# A minibinder interface on an archaeal isoprenyl diphosphate synthase

The target was an archaeal short chain isoprenyl diphosphate synthase, an enzyme that joins isoprene units. Its binding site combined nonpolar helical surfaces with an acidic helix edge and basic loops. All structures and outcomes were computational predictions, and no effect on binding was measured experimentally.

Target sequence: MISEEETKMSIEDFLKSKIPEVEKGIEEYIPRKATAEWIEGALGKTVFELDLEAYNKGVNVPIWDLLDRGGKRFRPILTCITTEAIGGKFEDGMKVAPIIELIHNGTLLSDDVEDDSQARRGKPCIHKIYGVDTAVNTGAIMYFWPMARIVSNDFNLTQEQRLAIYDLYITEMIRVSSGQAWDIEWHHGGYTPNEAQYLNMCLGKTGVLTRFACQLGAIMGGATKEQYDALGEFGQIIGVGFQIQDDILELTNSEFTKGKGSICGDIHEGKRTLIVIRTLQQATQEDKKRLIEILDSHTTNEDEIREALGIINKYDGIAYSKKRAEELVLSAWNKVDKLLKESNAKKVLKKFTDYLIDRKI

Starting 76-residue minibinder: SSRAKPGDSELQRALRRAIAKNPGAAEIFGASSDDALVDRLAFMYIMSDEPPDEELMRRLAEAGDLSALVDKVRRR

Predicted structure:
């Protein structure tokens, strides 16, 4: 149970205090070394001998190379917070919370291959160490393996809880994959989505795992349908708010480092963020044509990057995006606030929004 | 030179010191105030994929290296 003293902690300190418990839970899902008992727990008894050495080298070793690099682990902790905010036990949320963190890390393997990234968490990407084939398959294993514990019902969940978790898992995995498909296709260039399409992509790409985390906690806490839906929306909008702030940070950092040889990665990639979409919607035909030309050229020329940023500033794309994120977050929290009883867990849950709701942003 | 506030985390205190060493940073980053910039950067750090990084905290607090923090939280 979250204590009154814990409600006075910063979110950073609260999360840090829960990391060891999350990491212990992850290891109970995927051990550092494969054993026949562990594999057969998911697959059933095998007819023929298992190659445990190959399984270790291809699965457990790469997974733990990534996991041992660390992380903030906020998504599984959010599951536990929402479990208690509904009226359940923090510990019951923690039983299933590692599922979210394993899926999240699986998406990092896929993203790094898709983006041809070189480094993750300060070390070479997993596909650079173990090969693309291993990274892709290991990512898939991280998506599916955690669910084996739900299938085996290691936690004595009700049939209703298990069915709800299966439905949630399948729906959200489709949603995250769909969001990634849109993001990949839009990076190919020559196409600009409208605001609704962009926001829908953000819900699927960056909001889905926080949505999943909140709704998993809601199931474990025994939420009503109304609470379940509101917490899902809340989790999703936190992720959308984060994405919009990241887009703003990318553009504003290039102004902060202006003249120091840095480039704006989003301009270079031709990224059609909310900021760009709004700018193109408001711009004259001449400015619209020029901004699209710069984006599609994938420029590294500082003068062209500066020109693109000038067009964006002319039409207030950054200010609009800030306001839109704030509106979304305020609306989502208002629904949750009305549906949850006052509690220490609710106070901690609200802290996730304080950085986005406060007009100081 | 720090403008610490009650309830600030170590990160938020380090950010306030760094912002104090970079006059005008809030305006450049499009924040309505120094406090708003602190909150936005703290949020980005919490939500980032990066593990907790004590050396970054020292660089932020001692050198005012806002760019190091921003580079850390922008990357996937």
């Amino acid at each position: 149970m979250i204590s009154e003293e814990e409600t006075k902690m910063s979110i950073e300190d609260f999360l840090k205090s829960k990391i060891p418990e999350v990491e212990k839970g992850i290891e109970e899902y995927i051990p550092r070394k494969a054993t026949a008992e562990w594999i057969e727990g998911a697959l059933g008894k095998t007819v023929f001998e298992l190659d445990l050495e190959a399984y270790n080298k291809g699965v457990n070793v790469p997974i733990w190379d990534l996991l041992d690099r660390g992380g903030k682990r906020f998504r599984p902790i959010l599951t536990c917070i929402t479990t208690e905010a509904i009226g359940g036990k923090f510990e019951d949320g923690m039983k299933v919370a590692p599922i979210i963190e394993l899926i999240h890390n699986g998406t990092l393997l896929s993203d790094d291959v898709e983006d041809d990234s070189q480094a993750r968490r300060g070390k070479p990407c997993i596909h650079k160490i173990y090969g693309v084939d291993t990274a892709v398959n290991t990512g898939a294993i991280m998506y599916f393996w955690p669910m084996a514990r739900i299938v085996s019902n290691d936690f004595n969940l009700t049939q209703e809880q298990r069915l709800a978790i299966y439905d949630l898992y399948i729906t959200e995995m489709i949603r995250v994959s769909s969001g990634q498909a849109w993001d990949i296709e839009w990076h190919h260039g020559g196409y600009t989505p409208n605001e609704a399409q962009y926001l829908n992509m953000c819900l699927g790409k960056t909001g889905v795992l926080t949505r999943f985390a909140c709704q998993l906690g809601a199931i474990m806490g025994g939420a009503t349908k109304e609470q379940y839906d509101a917490l899902g929306e809340f989790g999703q909008i936190i992720g959308v708010g984060f994405q919009i702030q990241d887009d703003i940070l990318e553009l504003t950092n290039s102004e902060f480092t202006k003249g120091k040889g840095s480039i704006c990665g989003d301009i270079h990639e031709g990224k059609r963020t909310l900021i760009v979409i709004r700018t193109l919607q408001q711009a004259t035909q001449e400015d619209k044509k020029r901004l699209i030309e710069i984006l599609d050229s994938h420029t590294t020329n500082e003068d062209e990057i500066r020109e693109a940023l000038g067009i964006i500033n002319k039409y207030d794309g950054i200010a609009y995006s800030k306001k839109r994120a704030e509106e979304l977050v305020l609306s989502a929290w208002n629904k949750v606030d009305k549906l949850l009883k006052e509690s220490n867990a609710k106070k901690v849950l609200k802290k996730f929004t304080d950085y986005l709701i406060d007009r100081k942003i | 030179s720090s403008r610490a506030k009650p309830g600030d985390s170590e990160l938020q205190r380090a950010l306030r010191r760094a912002i104090a060493k970079n006059p005008g940073a809030a305006e450049i980053f499009g924040a309505s105030s120094d406090d708003a910039l602190v909150d936005r950067l703290a949020f980005m750090y919490i939500m980032s994929d990066e593990p907790p990084d004590e050396e970054l905290m020292r660089r932020l607090a001692e050198a005012g290296d806002l760019s190091a923090l921003v580079d850390k939280v922008r990357r996937r």

Each candidate was made by mutating the parent, meaning the best design up to that point, and was compared with it.

## The contacts around binder helices 2 and 5

A25->V/I46->L ranked about level with the starting design, which remained the parent. In binder helix 2, valine rested against target F256, which alanine had only grazed. In helix 3, leucine kept the contact with target Y355 but exchanged I11 and E12 for L15, suggesting an even trade of packing.

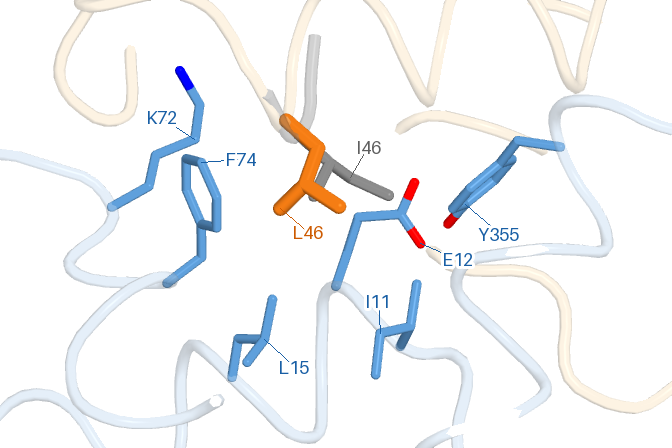
Binder I46->L near target I11, E12, L15 and Y355, with the old side chain gray, the new one orange and the target residues blue. Dashes in these pictures mark polar contacts in a single prediction; only those that persist from model to model count as bonds in the text.

With I28->F/R74->D, the modelled interface deteriorated. Phenylalanine in helix 2 added target T252 to the existing contacts with E255 and F256. In helix 5, R74 had lain against target L249 and formed a salt bridge with E250, whereas aspartate put a negative charge beside D246 and E250. Repulsion was a plausible cause, although neither mutation was tested alone.

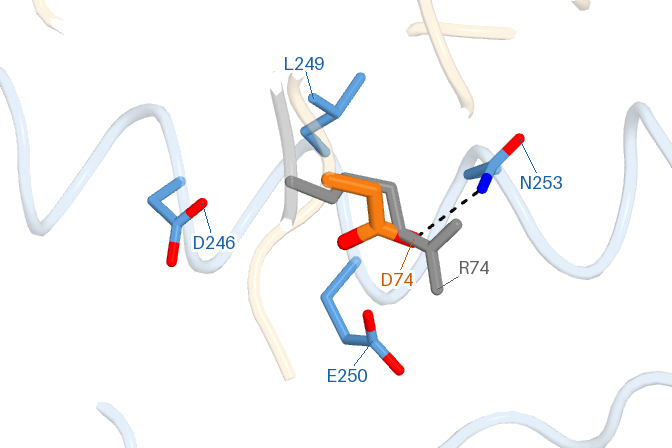
Binder R74->D beside target D246, L249, E250 and N253.

L37->Y/V73->R ranked worse. Position 37 in helix 3 hardly engaged the target with either side chain. In helix 5, arginine replaced a marginal valine contact with salt bridges to target D246 and E250, but binder F29 lost target N253 and F256. The new charge pairing may have come at the expense of nearby packing.

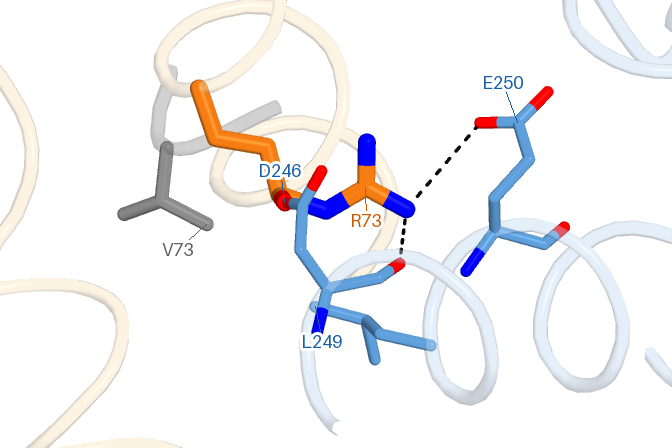
Binder V73->R with target D246, L249 and E250.

## The central loop and the surrounding helices

N22->D/D49->N was predicted to destabilize the complex. Loop position 22 stayed against target F256. D49, in the loop after helix 3, had formed salt bridges with target R120 and R121 and a hydrogen bond to H104. Asparagine made only a contact with target L108 and a backbone hydrogen bond to R121, suggesting that this basic patch favored a negative charge.

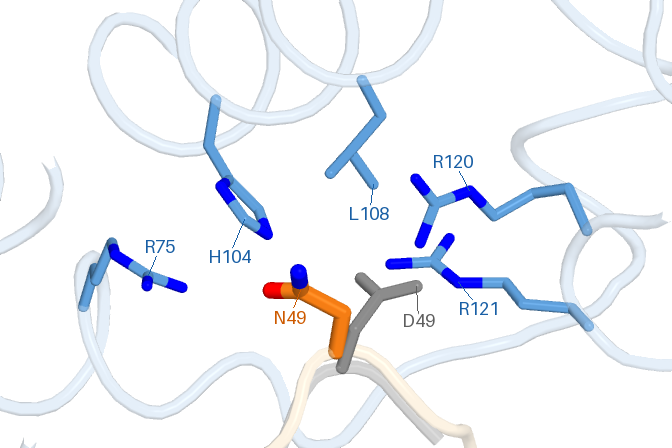
Binder D49->N among target H104, L108, R120 and R121.

F29->Q/M47->K ranked far below the parent. No reliable binding arrangement emerged, so the new contacts were unknown. In the parent, F29 of helix 2 had covered target L249, T252, N253 and F256, while M47 of helix 3 met target F74, I238 and F242. Burying polar or charged groups costs them their hydration, which these largely nonpolar surfaces probably could not repay.

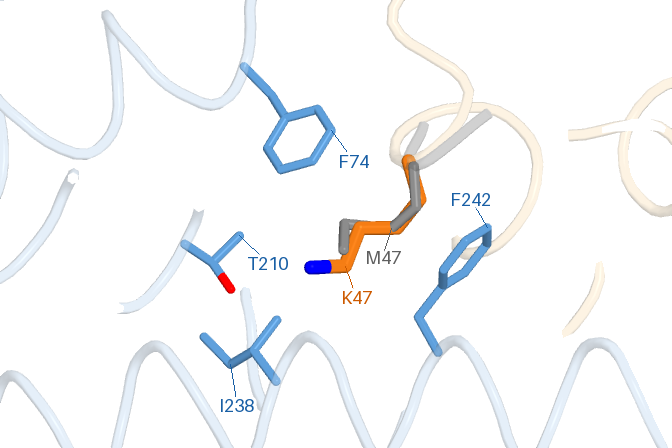
Binder M47->K, superimposed on the parent's pose, near target F74, I238 and F242.

L15->A/R17->L was predicted to stabilize the complex and became the parent. Neither helix 1 position touched the target consistently, before or after mutation. Elsewhere, backbone hydrogen bonds appeared from binder G7 to target S10 and from binder S32 to target D358. The helices may have settled differently, but the contacts offered no direct explanation.

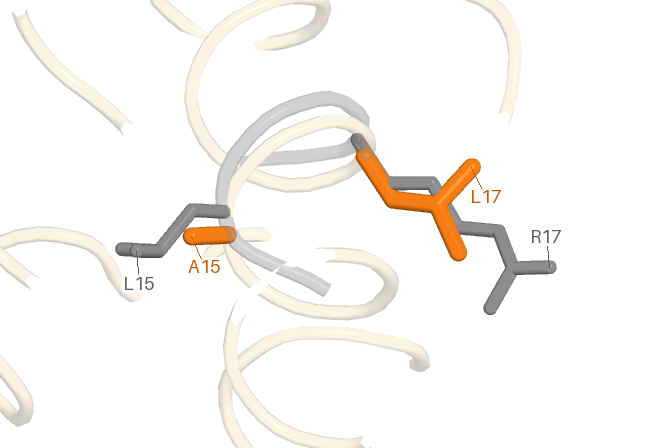
Binder L15->A/R17->L, with no target residue near enough to be drawn.

## Binder helix 3 and its flanks

A42->M/M44->V left the ranking essentially unchanged and was not retained. Methionine at position 42 reached target E12 and Y355, where the parent's alanine had no stable contact. Valine at position 44 kept target Q245 and D246 and exchanged F242 for L249. The backbone hydrogen bonds from binder G7 and S32 disappeared, perhaps offsetting the added packing.

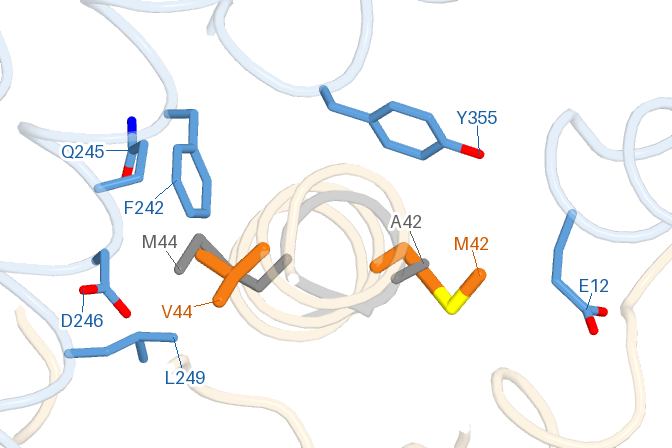
Binder A42->M/M44->V with target E12, F242, Q245, D246, L249 and Y355.

The modelled interface deteriorated sharply with I46->W/P51->I. I46 had fitted against target I11, E12 and Y355. Tryptophan hydrogen-bonded to E12 and met target L15, K16 and K72, but left I11 and Y355, while binder F43 and M47 both lost target I238. Loop position 51 kept target G70 and R121. The bulky indole may have displaced helix 3, though removing proline could also have loosened the loop.

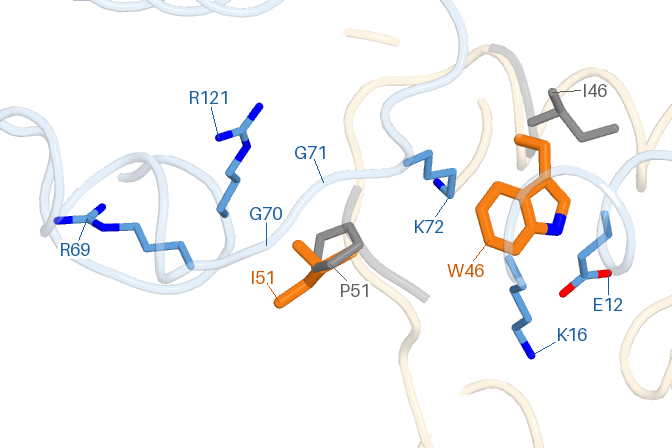
Binder I46->W/P51->I near target E12, K16, G70, K72 and R121.

F43->M/R59->A was predicted to be harmless but no improvement, so the parent stood. F43 had occupied a hydrophobic patch of target I238, F242, Y355 and L356. Methionine kept Y355 and L356 and reached F352 in place of the others, suggesting that an aromatic ring was dispensable. Position 59 in helix 4 had no persistent target contact in either form.

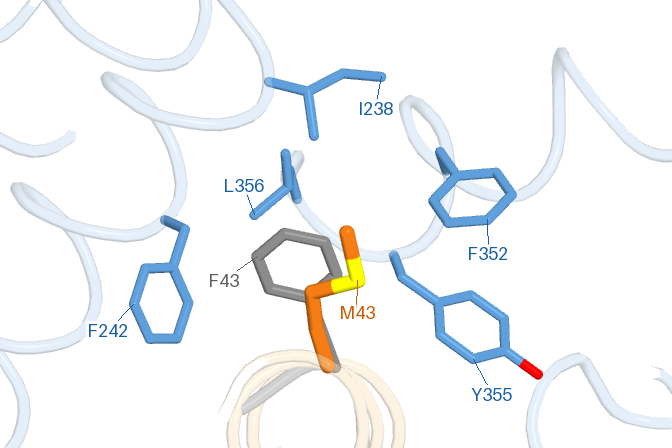
Binder F43->M among target I238, F242, F352, Y355 and L356.

L11->F/D49->L ranked far worse, and the binder could not be placed with confidence. L11 in helix 1 had only brushed target E12, whereas D49 had paired with target R120 and R121. Leucine cannot form such salt bridges, so the result agreed with the earlier asparagine candidate, although a contribution from F11 could not be excluded.

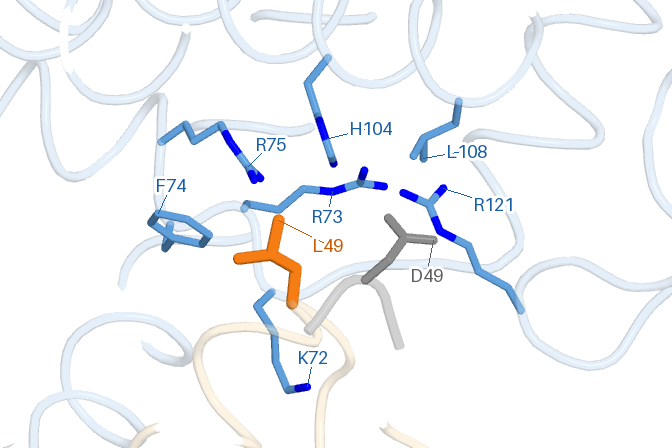
Binder D49->L, overlaid on the parent's pose, with target R75, H104, L108 and R121.

L41->I/Y45->S made no appreciable difference to the ranking and was set aside. Position 41 lost a glancing contact with target L249. Serine gave up tyrosine's packing against target E12 and K72, but preserved the backbone hydrogen bond to K72 and also bonded to it through its side chain. Polar bonding may have compensated for the missing ring.

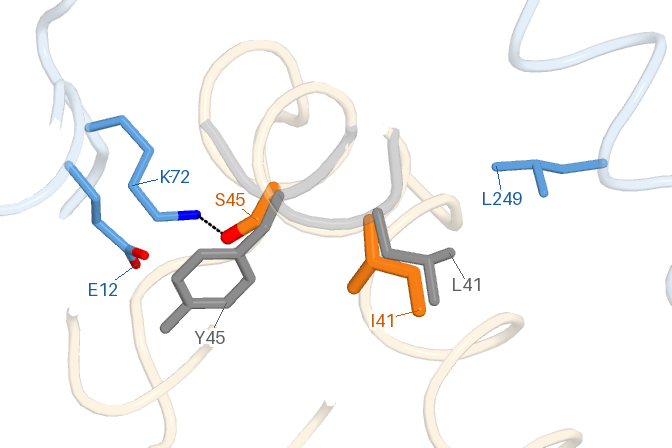
Binder L41->I/Y45->S beside target E12, K72 and L249.

## The peripheral loops and the face of helix 3

R75->K/R76->E ranked alongside the parent, which was kept. In the binder's C-terminal tail, lysine preserved the backbone hydrogen bond to target D246. Glutamate gave up the salt bridges of R76 with target D246, D247, E250 and D266, but also removed a positive charge from beside target K271. Salt bridges from a probably mobile tail seemed to add little overall.

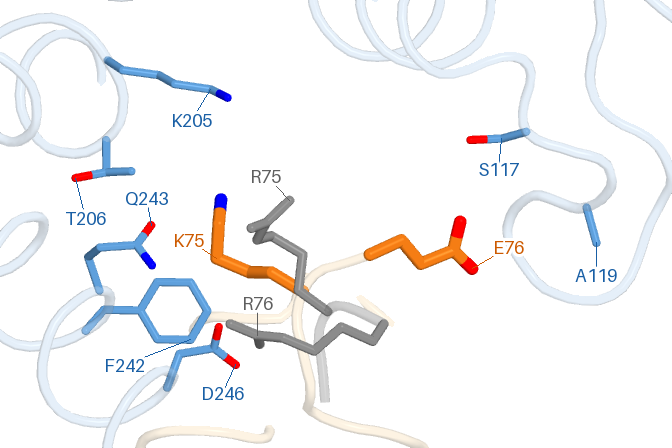
Binder R75->K/R76->E with target A119, F242 and D246.

S9->N/R40->Q was predicted to be harmful. In the N-terminal loop, asparagine kept serine's hydrogen bond to target E12 and also bonded to S10, while binder G7 lost its backbone bond to that residue. In helix 3, glutamine hydrogen-bonded to target Q245, against which arginine had packed. These exchanges did not clearly explain the decline.

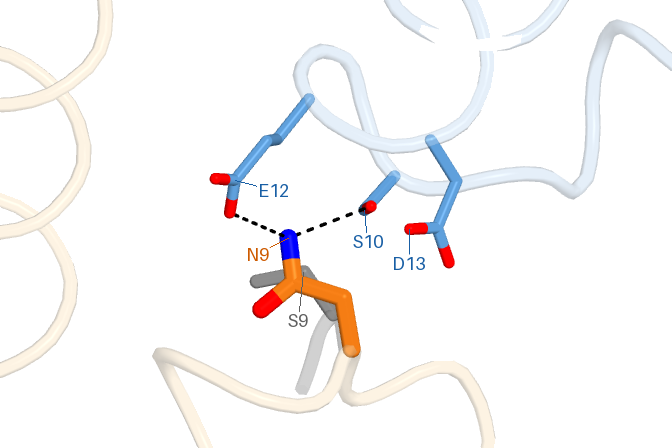
Binder S9->N near target S10, E12 and D13.

With F43->M/M44->A, the modelled interface improved, and both mutations were carried forward. M43 kept target F242, Y355 and L356 but not I238. M44 had pressed against target F242, Q245 and D246, whereas alanine only skimmed F242 and L249. Binder Q12 gained a hydrogen bond to target Y355, and binder S32 and A36 packed against target D358. Because F43->M had been neutral alongside R59->A, the smaller residue at 44 may have helped helix 3 to settle. Alanine was never tested alone, however, and valine there had brought no gain alongside A42->M.

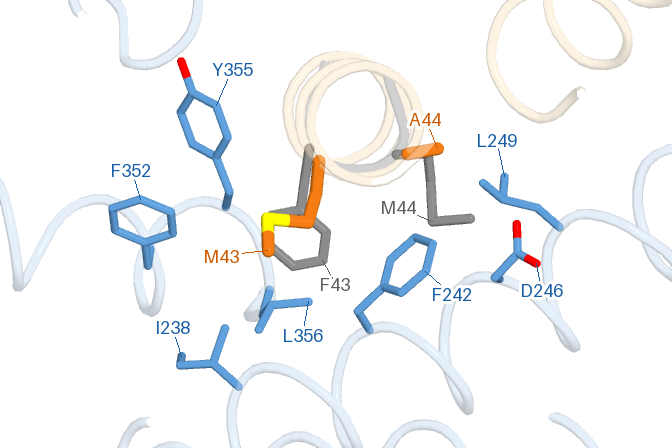
Binder F43->M/M44->A among target F242, D246, L249, Y355 and L356.

Q12->P/D39->P was predicted to destabilize the complex severely, and yielded no dependable bound structure. In the parent, Q12 of helix 1 had hydrogen-bonded to target Y355, and D39 of helix 3 had touched that tyrosine and formed a salt bridge with target R359. Proline offers neither polar group and lacks a backbone amide hydrogen, so it probably disturbed the helices as well as their contacts.

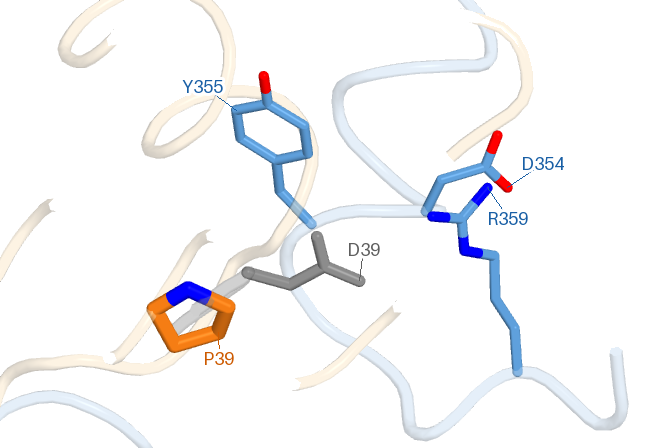
Binder D39->P, placed on the parent's pose, beside target D354, Y355 and R359.

## The interface as a whole

The best design carried L15->A/R17->L/F43->M/M44->A. It ranked far better than the starting design, and its interface was predicted with confidence.

Final sequence: SSRAKPGDSELQRAARLAIAKNPGAAEIFGASSDDALVDRLAMAYIMSDEPPDEELMRRLAEAGDLSALVDKVRRR

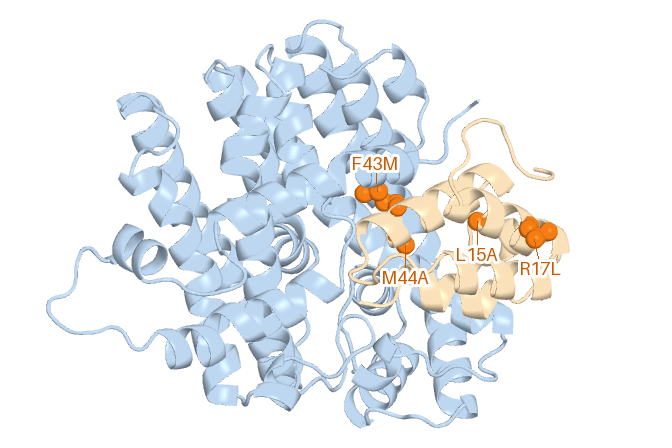
The final complex, with the target pale blue, the binder pale orange and the side chains that differ from the start shown as orange spheres.

Since mutations came in pairs, preferences at single positions remained inferences. The predictions favored a helix 3 with medium-sized nonpolar side chains: M43 against target F242, Y355 and L356, I46 against target I11, L15 and Y355, and M47 against target F74 and F242. They also favored alanine at 44 together with M43, and A15 with L17 away from the interface. Around this core, the preferred binder kept an aromatic F29 on target L249 and F256, an acidic D49 facing target R120 and R121, and a basic R74 facing target D246 and E250.

The predictions disfavored candidates with polar residues at binder positions 29 and 47, an uncharged residue at 49, an acid at 74, tryptophan at 46 or prolines within helices 1 and 3. Candidates that added salt bridges at 73 or hydrogen bonds at 9 and 40 also ranked worse. Overall, the modelled site favored a well-fitted nonpolar core bordered by complementary charges over added bulk or extra polar contacts.